Q: What surface of the target does this nanobody cover?

A: It covers helix ends and neighbouring loops on ribulose-phosphate 3-epimerase from the Parcubacteria group, plus a strand that pairs with its CDR3. The structures, and every verdict on whether a change helps binding, are computed rather than measured.

Q: Here are the sequences, numbered sequentially rather than by an antibody scheme.

Target: MIEIIPAILARDERELSEKLAALPRAAEAVHIDFTDSSISPSVEGEYPKGEGVLFEAHLMIPHPQEYIAELVKREFSRILIQIESVSPEVFAEIIHEWRGSVEIAPSLEIETPLEAIDSFAHEIQPVQLMGIAEIGAQGRPFDPRVIPRVTALHAKYPHLTISVDGGVNKENAERLVAAGAMRLVVGSAISEFFRKTTPPPRGLGTSPWVKGRIKKEKPSRPFHKGERVG

Starting binder: QVQLVESGGGLVQPGGSLRLSCAASGFALKRYPMSWVRQAPGEGFEWVSSIFAKDLTKDGDSAKGRFTTSRDDAKNTLYLQMSNLQPEDTGVYYCATSQVKGRELILQSWGQGTQVTVSS

Computed backbone of the complex, before any changes:
């Protein structure tokens, strides 16, 4: 049905580890924010990976293409890139280079026209719409302009999973779902959606993202010889 | 047409080594994610390792520290170097084109598999 994804904004590895250990037991994914003032996606050490939990990265930093390889090494499965941080040509190159290796998804600020995704709407999954006007900061109020944007995007591209990040709480969540949102990224209001739990510590040392999840299916389309960004 | 052919399996004693090959035709394998998976008799598939964009590799728990995935662009061939093999490594090894989709590894084009038997 609707997926609720806890968001973590951490300033260092210790804070990240603490917040990961405190994830709701029912959460199947975690959203990690990367800003100029937070933990870097590329530097220093390894941070813990949740067993059975999908990691998504939200890159709100300059030159996001430079960090994708490190995030894939750290077993992130989805990378959300602020579309405003790259040219359309660079974003297309990112999609094509990383196709199949990791999900690459655009994130759009509230004032960015939805038409910005038109040239690659059939090559990406999901699309994230920001629900706050000033990204990269906590405590910003929900901007209700995102609701008609969810409606418009869902009507135009019904195949896209729509994720909303920023200012989400129980009060606005029902309107977002009614408009067509399928994922809600929730930071400070996360306790409104989950009971507080601490999972058992065992199992944190395994890499679960492909374990028991292998599917054999007929090709959905043939590969192209020499496929490239074009 | 896309085709993948595994080879290099065989009988080996515990502690031994084998190198599996996967020859690709109909596409440039370096441009697509590739995976090794294995299947023991009567069991489901187990992920062994994958190679992704920029030659990034990831290994499953059973492969860490013992198996190395690589490829040769000139030969359009994927390799799995296996060392310190144990009886639990016995099975049919497949290479496949693959796609990560959320929490799943989707295997689209497969080879026929090559048998690895580890037995004293």
């Amino acid at each position: 049905m609707i997926e609720i994804i806890p968001a973590i904004l951490a300033r260092d590895e210790r804070e990240l580890s603490e917040k990961l250990a405190a994830l709701p037991r029912a959460a199947e994914a975690v959203h990690i924010d990367f800003t100029d003032s937070s933990i870097s996606p590329s530097v220093e050490g390894e941070y813990p990976k949740g067993e059975g939990v999908l990691f998504e990265a939200h890159l709100m930093i300059p030159h996001p293409q430079e960090y994708i390889a490190e995030l894939v090494k750290r077993e992130f499965s989805r990378i959300l890139i602020q579309i405003e941080s790259v040219s359309p040509e660079v974003f297309a190159e990112i999609i094509h280079e990383w196709r199949g290796s990791v999900e690459i998804a655009p994130s759009l600020e509230i004032e960015t026209p939805l038409e910005a995704i038109d040239s690659f709407a059939h090559e990406i999954q999901p699309v994230q719409l920001m629900g706050i006007a000033e990204i990269g900061a906590q405590g910003r109020p929900f901007d209700p302009r995102v609701i008609p944007r969810v409606t418009a995007l869902h009507a135009k591209y019904p195949h896209l999973t729509i994720s909303v990040d920023g200012g989400v709480n129980k009060e606005n969540a029902e309107r977002l779902v009614a408009a067509g949102a399928m994922r809600l990224v929730v930071g400070s209001a996360i306790s409104e959606f989950f009971r507080k739990t601490t999972p058992p510590p065992r199992g944190l040392g395994t890499s679960p993202w492909v374990k028991g999840r292998i599917k054999k299916e007929k090709p959905s389309r043939p590969f192209h010889k020499g496929e490239r960004v074009g | 047409q896309v085709q993948l052919v595994e080879s290099g399996g065989g009988l080996v004693q515990p502690g031994g080594s084998l190198r599996l090959s996967c020859a690709a035709s109909g596409f440039a394998l370096k441009r697509y994610p590739m995976s090794w998976v294995r299947q023991a008799p009567g069991e489901g598939f187990e992920w062994v390792s994958s190679i992704f964009a920029k030659d990034l590799t990831k290994d499953g728990d059973s492969a860490k520290g013992r198996f190395t995935t690589s490829r040769d662009d000139a030969k359009n061939t994927l390799y799995l170097q296996m060392s310190n093999l144990q009886p639990e490594d016995t099975g049919v090894y497949y290479c496949a084109t693959s796609q990560v989709k959320g929490r799943e590894l989707i295997l689209q084009s497969w080879g026929q598999g090559t048998q690895v038997t580890v037995s004293s």

With that binder as the template, what do R31H, P33T and G102W do in the first round?

A: They make a far poorer predicted binder. In the template, Arg31 has no steady contact, Pro33 rests on target Gly100 and Ser101, and Gly102 hydrogen-bonds through its backbone to target Glu103. The variant cannot be placed reliably, so crowding by tryptophan is only a guess.

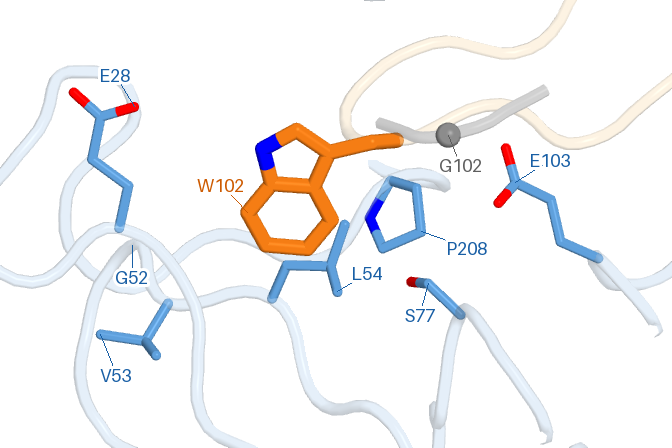
G102W near target Leu54 and Glu103, with the old residue gray, the new one orange and the target blue. In every panel, a dashed line is a polar contact in that particular model; a bond that most other predictions lack is treated as absent in the text.

Q: What about S98E with L105R?

A: The pair is expected to reduce affinity sharply. Binder Ser98 only grazes target Gly100, while binder Leu105 pairs its backbone with target Arg213 and Lys215. No dependable pose emerges, though a new arginine beside those positive residues may be repelled.

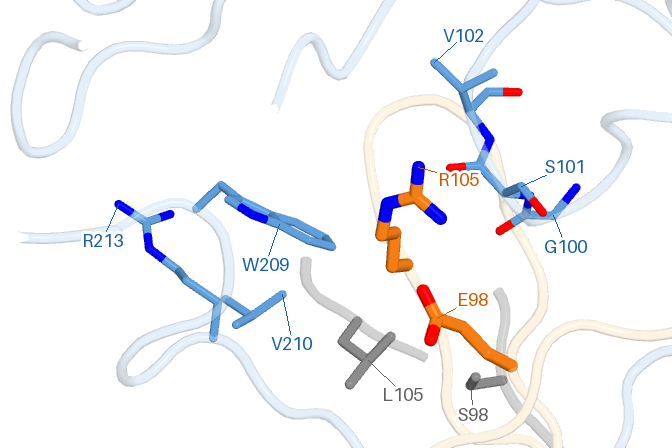
L105R and S98E laid onto the template's pose, near target Gly100, Trp209 and Arg213.

Q: And K54N with Q99N?

A: This is a much poorer predicted binder, again of uncertain placement. Binder Lys54 originally forms a salt bridge with target Glu97 and touches Trp98, while binder Gln99 meets target Gly100. Short, neutral asparagines plausibly sacrifice reach and, at 54, charge.

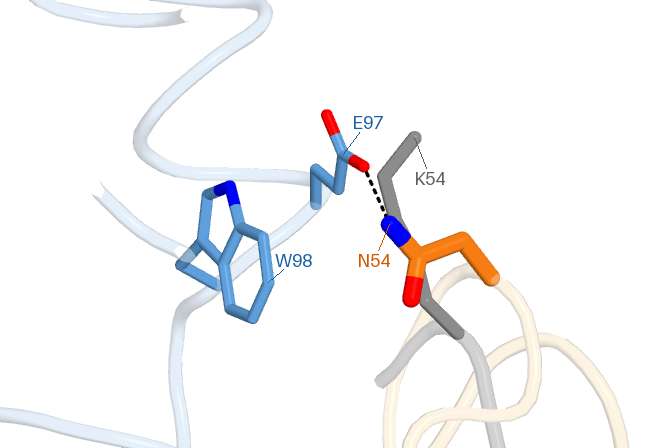
K54N beside target Glu97 and Trp98.

Q: How do A28I, L56I and K101R fare?

A: They give a better predicted binder, which becomes the template. Where Lys101 only brushed target Glu103, Arg101 forms a salt bridge with target Glu217. Ile56 keeps leucine's largely hydrophobic seat on target Ala69, Val72, Lys73 and Trp98, and binder position 28 still has no steady partner. The new bridge is a likely contributor, but no change is tested alone.

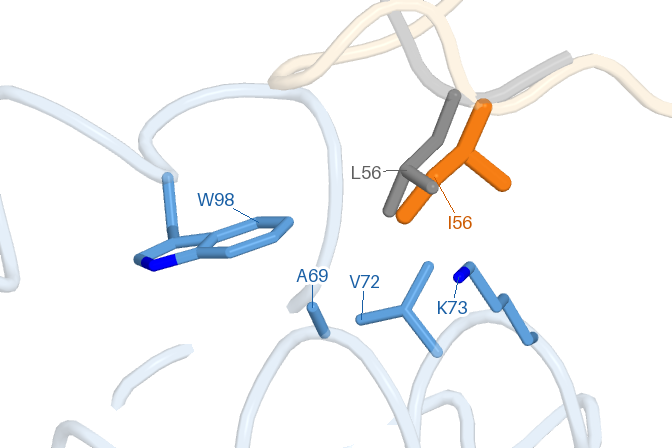
L56I among target Ala69, Val72, Lys73 and Trp98.

Q: What follows from K54R and E104D?

A: They are expected to enhance affinity, and both join the template. Arg54 retains lysine's contacts with target Glu97 and Trp98. Glu104 bridged only to target Lys215, whereas Asp104 also engages target Arg213, suggesting that the shorter acid fits better between them. Binder Glu43 also gains a salt bridge to target Lys211.

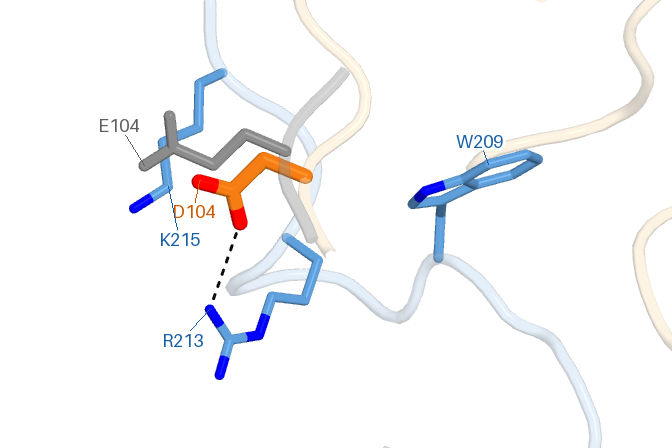
E104D with target Trp209, Arg213 and Lys215.

Q: What does the round with Y32E, D104N and S109N show?

A: Predicted affinity is about level, so the template stays. Asn104 loses both salt bridges but still touches target Lys215. Glu32 keeps tyrosine's contacts with target Phe223 and His224, adding a hydrogen bond to the latter, and binder residue 109 moves from target Phe223 to Pro219. Gains may offset losses, or size may matter more than charge at 104.

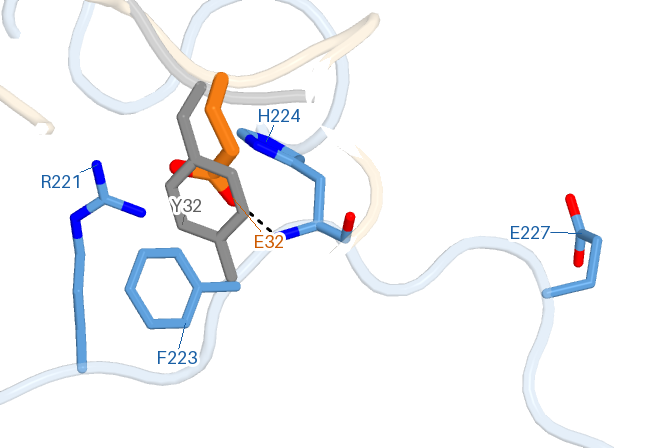
Y32E near target Phe223 and His224.

Q: And F27L, R31Y and P33G?

A: Affinity is expected to drop steeply. The binder shifts, and Leu27 lacks phenylalanine's contact with target Phe223. Tyr31 reaches target His96, and Gly33 trades proline's packing for a backbone bond to target Gly100. Losing an aromatic ring and proline's rigidity may outweigh those additions.

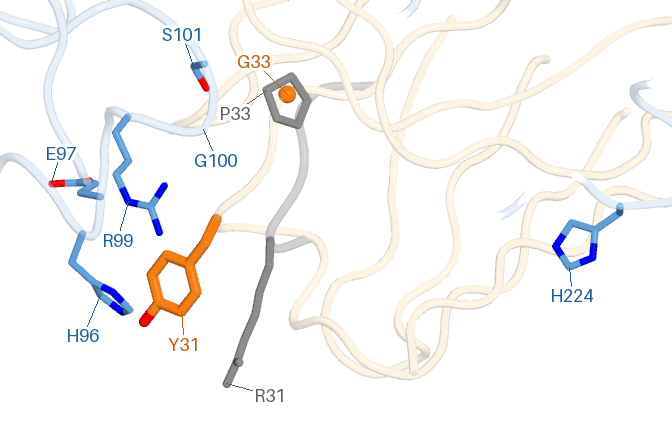
R31Y and P33G near target His96, Gly100 and Ser101.

Q: What happens with F52H, R101H and S109I?

A: The result is a far poorer predicted binder, in an altered pose. His52 still lies against target Ser101 and Trp209, even adding a hydrogen bond to the serine. However, His101 gives up the bridge to target Glu217, and Ile109 loses serine's contact with target Phe223. Mostly neutral histidine is probably a weak substitute for arginine.

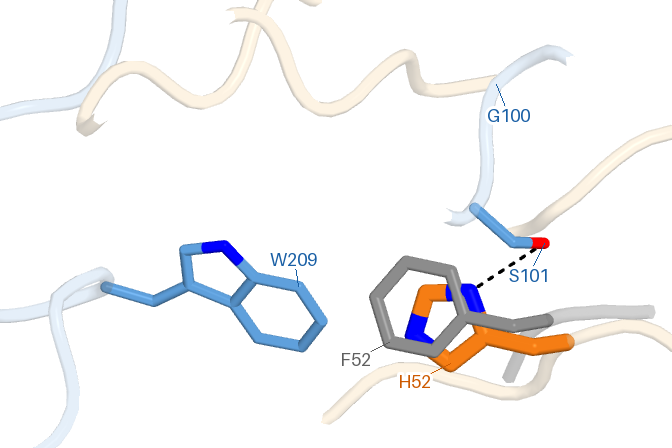
F52H beside target Ser101 and Trp209.

Q: How about V100N and I106Q?

A: They are expected to reduce affinity greatly. Asn100 preserves valine's contacts with target Gly100, Ser101 and Trp209, but Gln106 only skims target Lys215, where isoleucine lay against both Lys215 and Glu217. The binder moves, and its Trp47 leaves target Trp209. Polar amides may suit these carbon-rich surfaces badly.

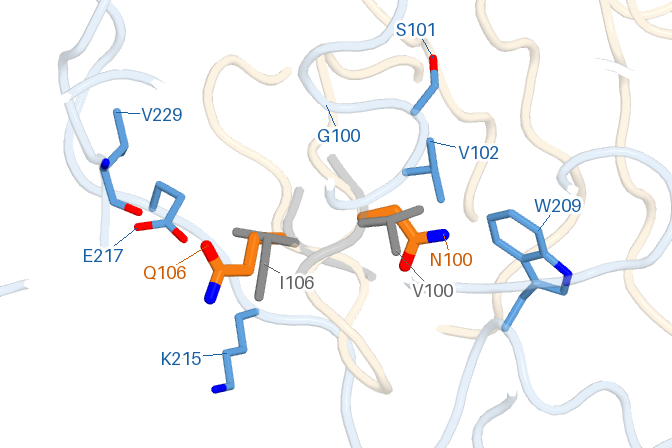
V100N and I106Q with target Ser101, Trp209, Lys215 and Glu217.

Q: What do D104R, L105I and L107T do?

A: They yield a poorer predicted binder. Arg104 loses aspartate's salt bridges to target Arg213 and Lys215. The pose shifts, and the leucines' backbone bonds to target Arg213, Lys215 and Glu217 disappear. Charge repulsion or the reshaped side chains could be disrupting the strand pairing.

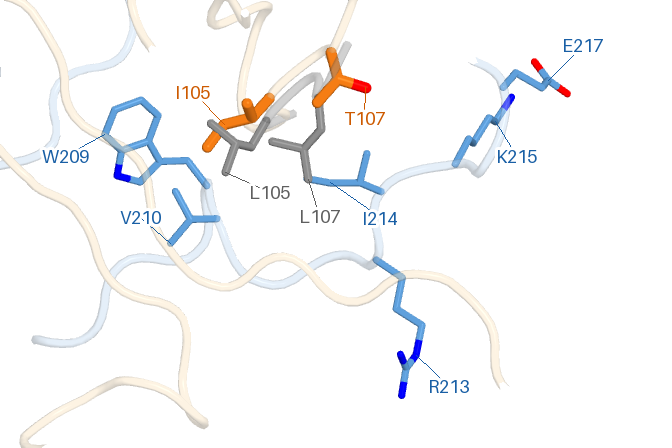
L105I and L107T along target Arg213, Ile214, Lys215 and Glu217.

Q: And G102R with D104E?

A: A large loss of affinity is predicted. Arg102 keeps the backbone bond to target Glu103 and touches target Leu54, but sits near target Arg78 and Arg183, which probably repel it. In the displaced pose, Glu104 holds neither of aspartate's bridges.

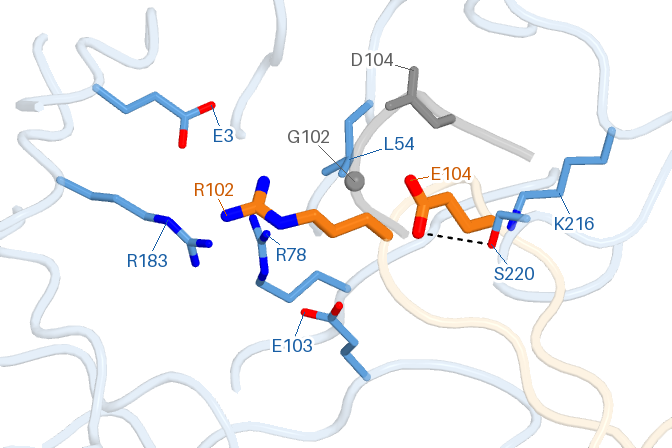
G102R and D104E with target Leu54, Arg78, Glu103 and Arg183.

Q: What if D104E comes with V100I instead?

A: That is expected to reduce affinity. Glu104 bridges to target Lys215 but no longer to Arg213. Ile100 keeps the backbone bond to target Gly100 yet loses valine's contact with target Trp209. One extra carbon may be too much at either site.

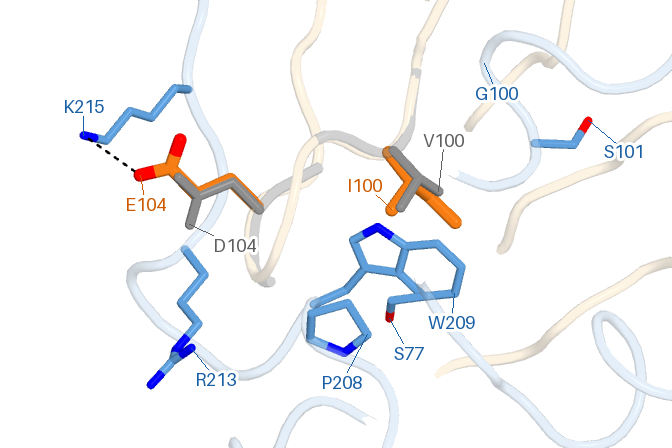
V100I and D104E near target Gly100, Trp209, Arg213 and Lys215.

Q: How does the round with I106N and L107M go?

A: It produces a poorer predicted binder. Asn106 loses most of isoleucine's packing on target Lys215 and Glu217. Met107 still touches target Ile214 but lacks leucine's backbone bonds, and the binder's Val2, Phe27 and Tyr32 slip off target Phe223. A loosened strand may unsettle the wider interface.

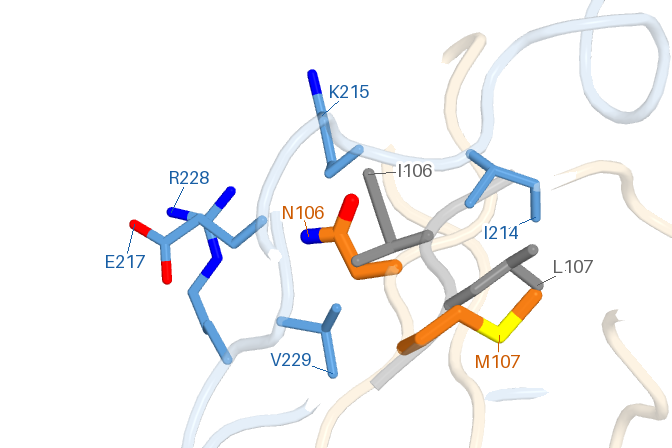
L107M and I106N beside target Ile214, Lys215 and Glu217.

Q: What about I56W, D104F and L107I?

A: These are expected to reduce affinity severely. Trp56 keeps only target Val72 from isoleucine's patch and meets target Trp209. Phe104 exchanges the salt bridges for contact with target Arg228, and Ile107 leaves the strand for target Phe223 and Val229. Added bulk may drive this repositioning.

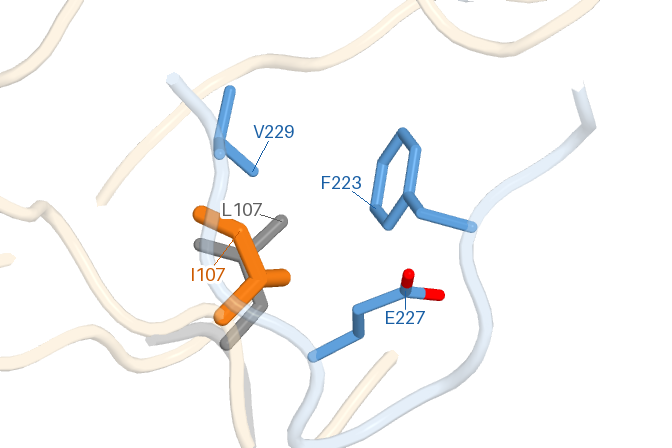
L107I near target Phe223, Glu227 and Val229, with the template laid onto the variant's pose.

Q: Which design comes out best overall?

A: The one carrying A28I, K54R, L56I, K101R and E104D, a far better predicted binder than the start.

Its sequence: QVQLVESGGGLVQPGGSLRLSCAASGFILKRYPMSWVRQAPGEGFEWVSSIFARDITKDGDSAKGRFTTSRDDAKNTLYLQMSNLQPEDTGVYYCATSQVRGRDLILQSWGQGTQVTVSS

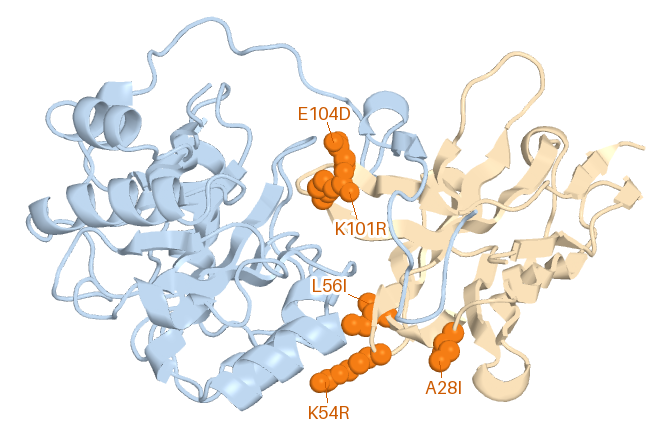
The whole final complex, with the target pale blue, the binder pale orange and side chains that differ from the start as orange spheres.

Q: So what does this target want from a binder?

A: The predictions favor a CDR3 whose backbone pairs with the target strand from Arg213 to Glu217, supported by hydrophobic binder residues Leu105, Ile106 and Leu107. Around it they favor complementary charge: Arg101 for target Glu217, a long positive residue at 54 for target Glu97, and short Asp104 for target Arg213 and Lys215, though asparagine is tolerated there in one combination.

They also favor nonpolar packing, with binder Trp47, Phe52 and Val100 on target Trp209, binder Phe27 on target Phe223, binder Pro33 on target Gly100, and an aliphatic residue at 56 against the helices.

They disfavor binders with bulk replacing Gly102, polar residues at 106, or large or positive residues at 104. Since every round combines changes, each of these preferences remains an inference.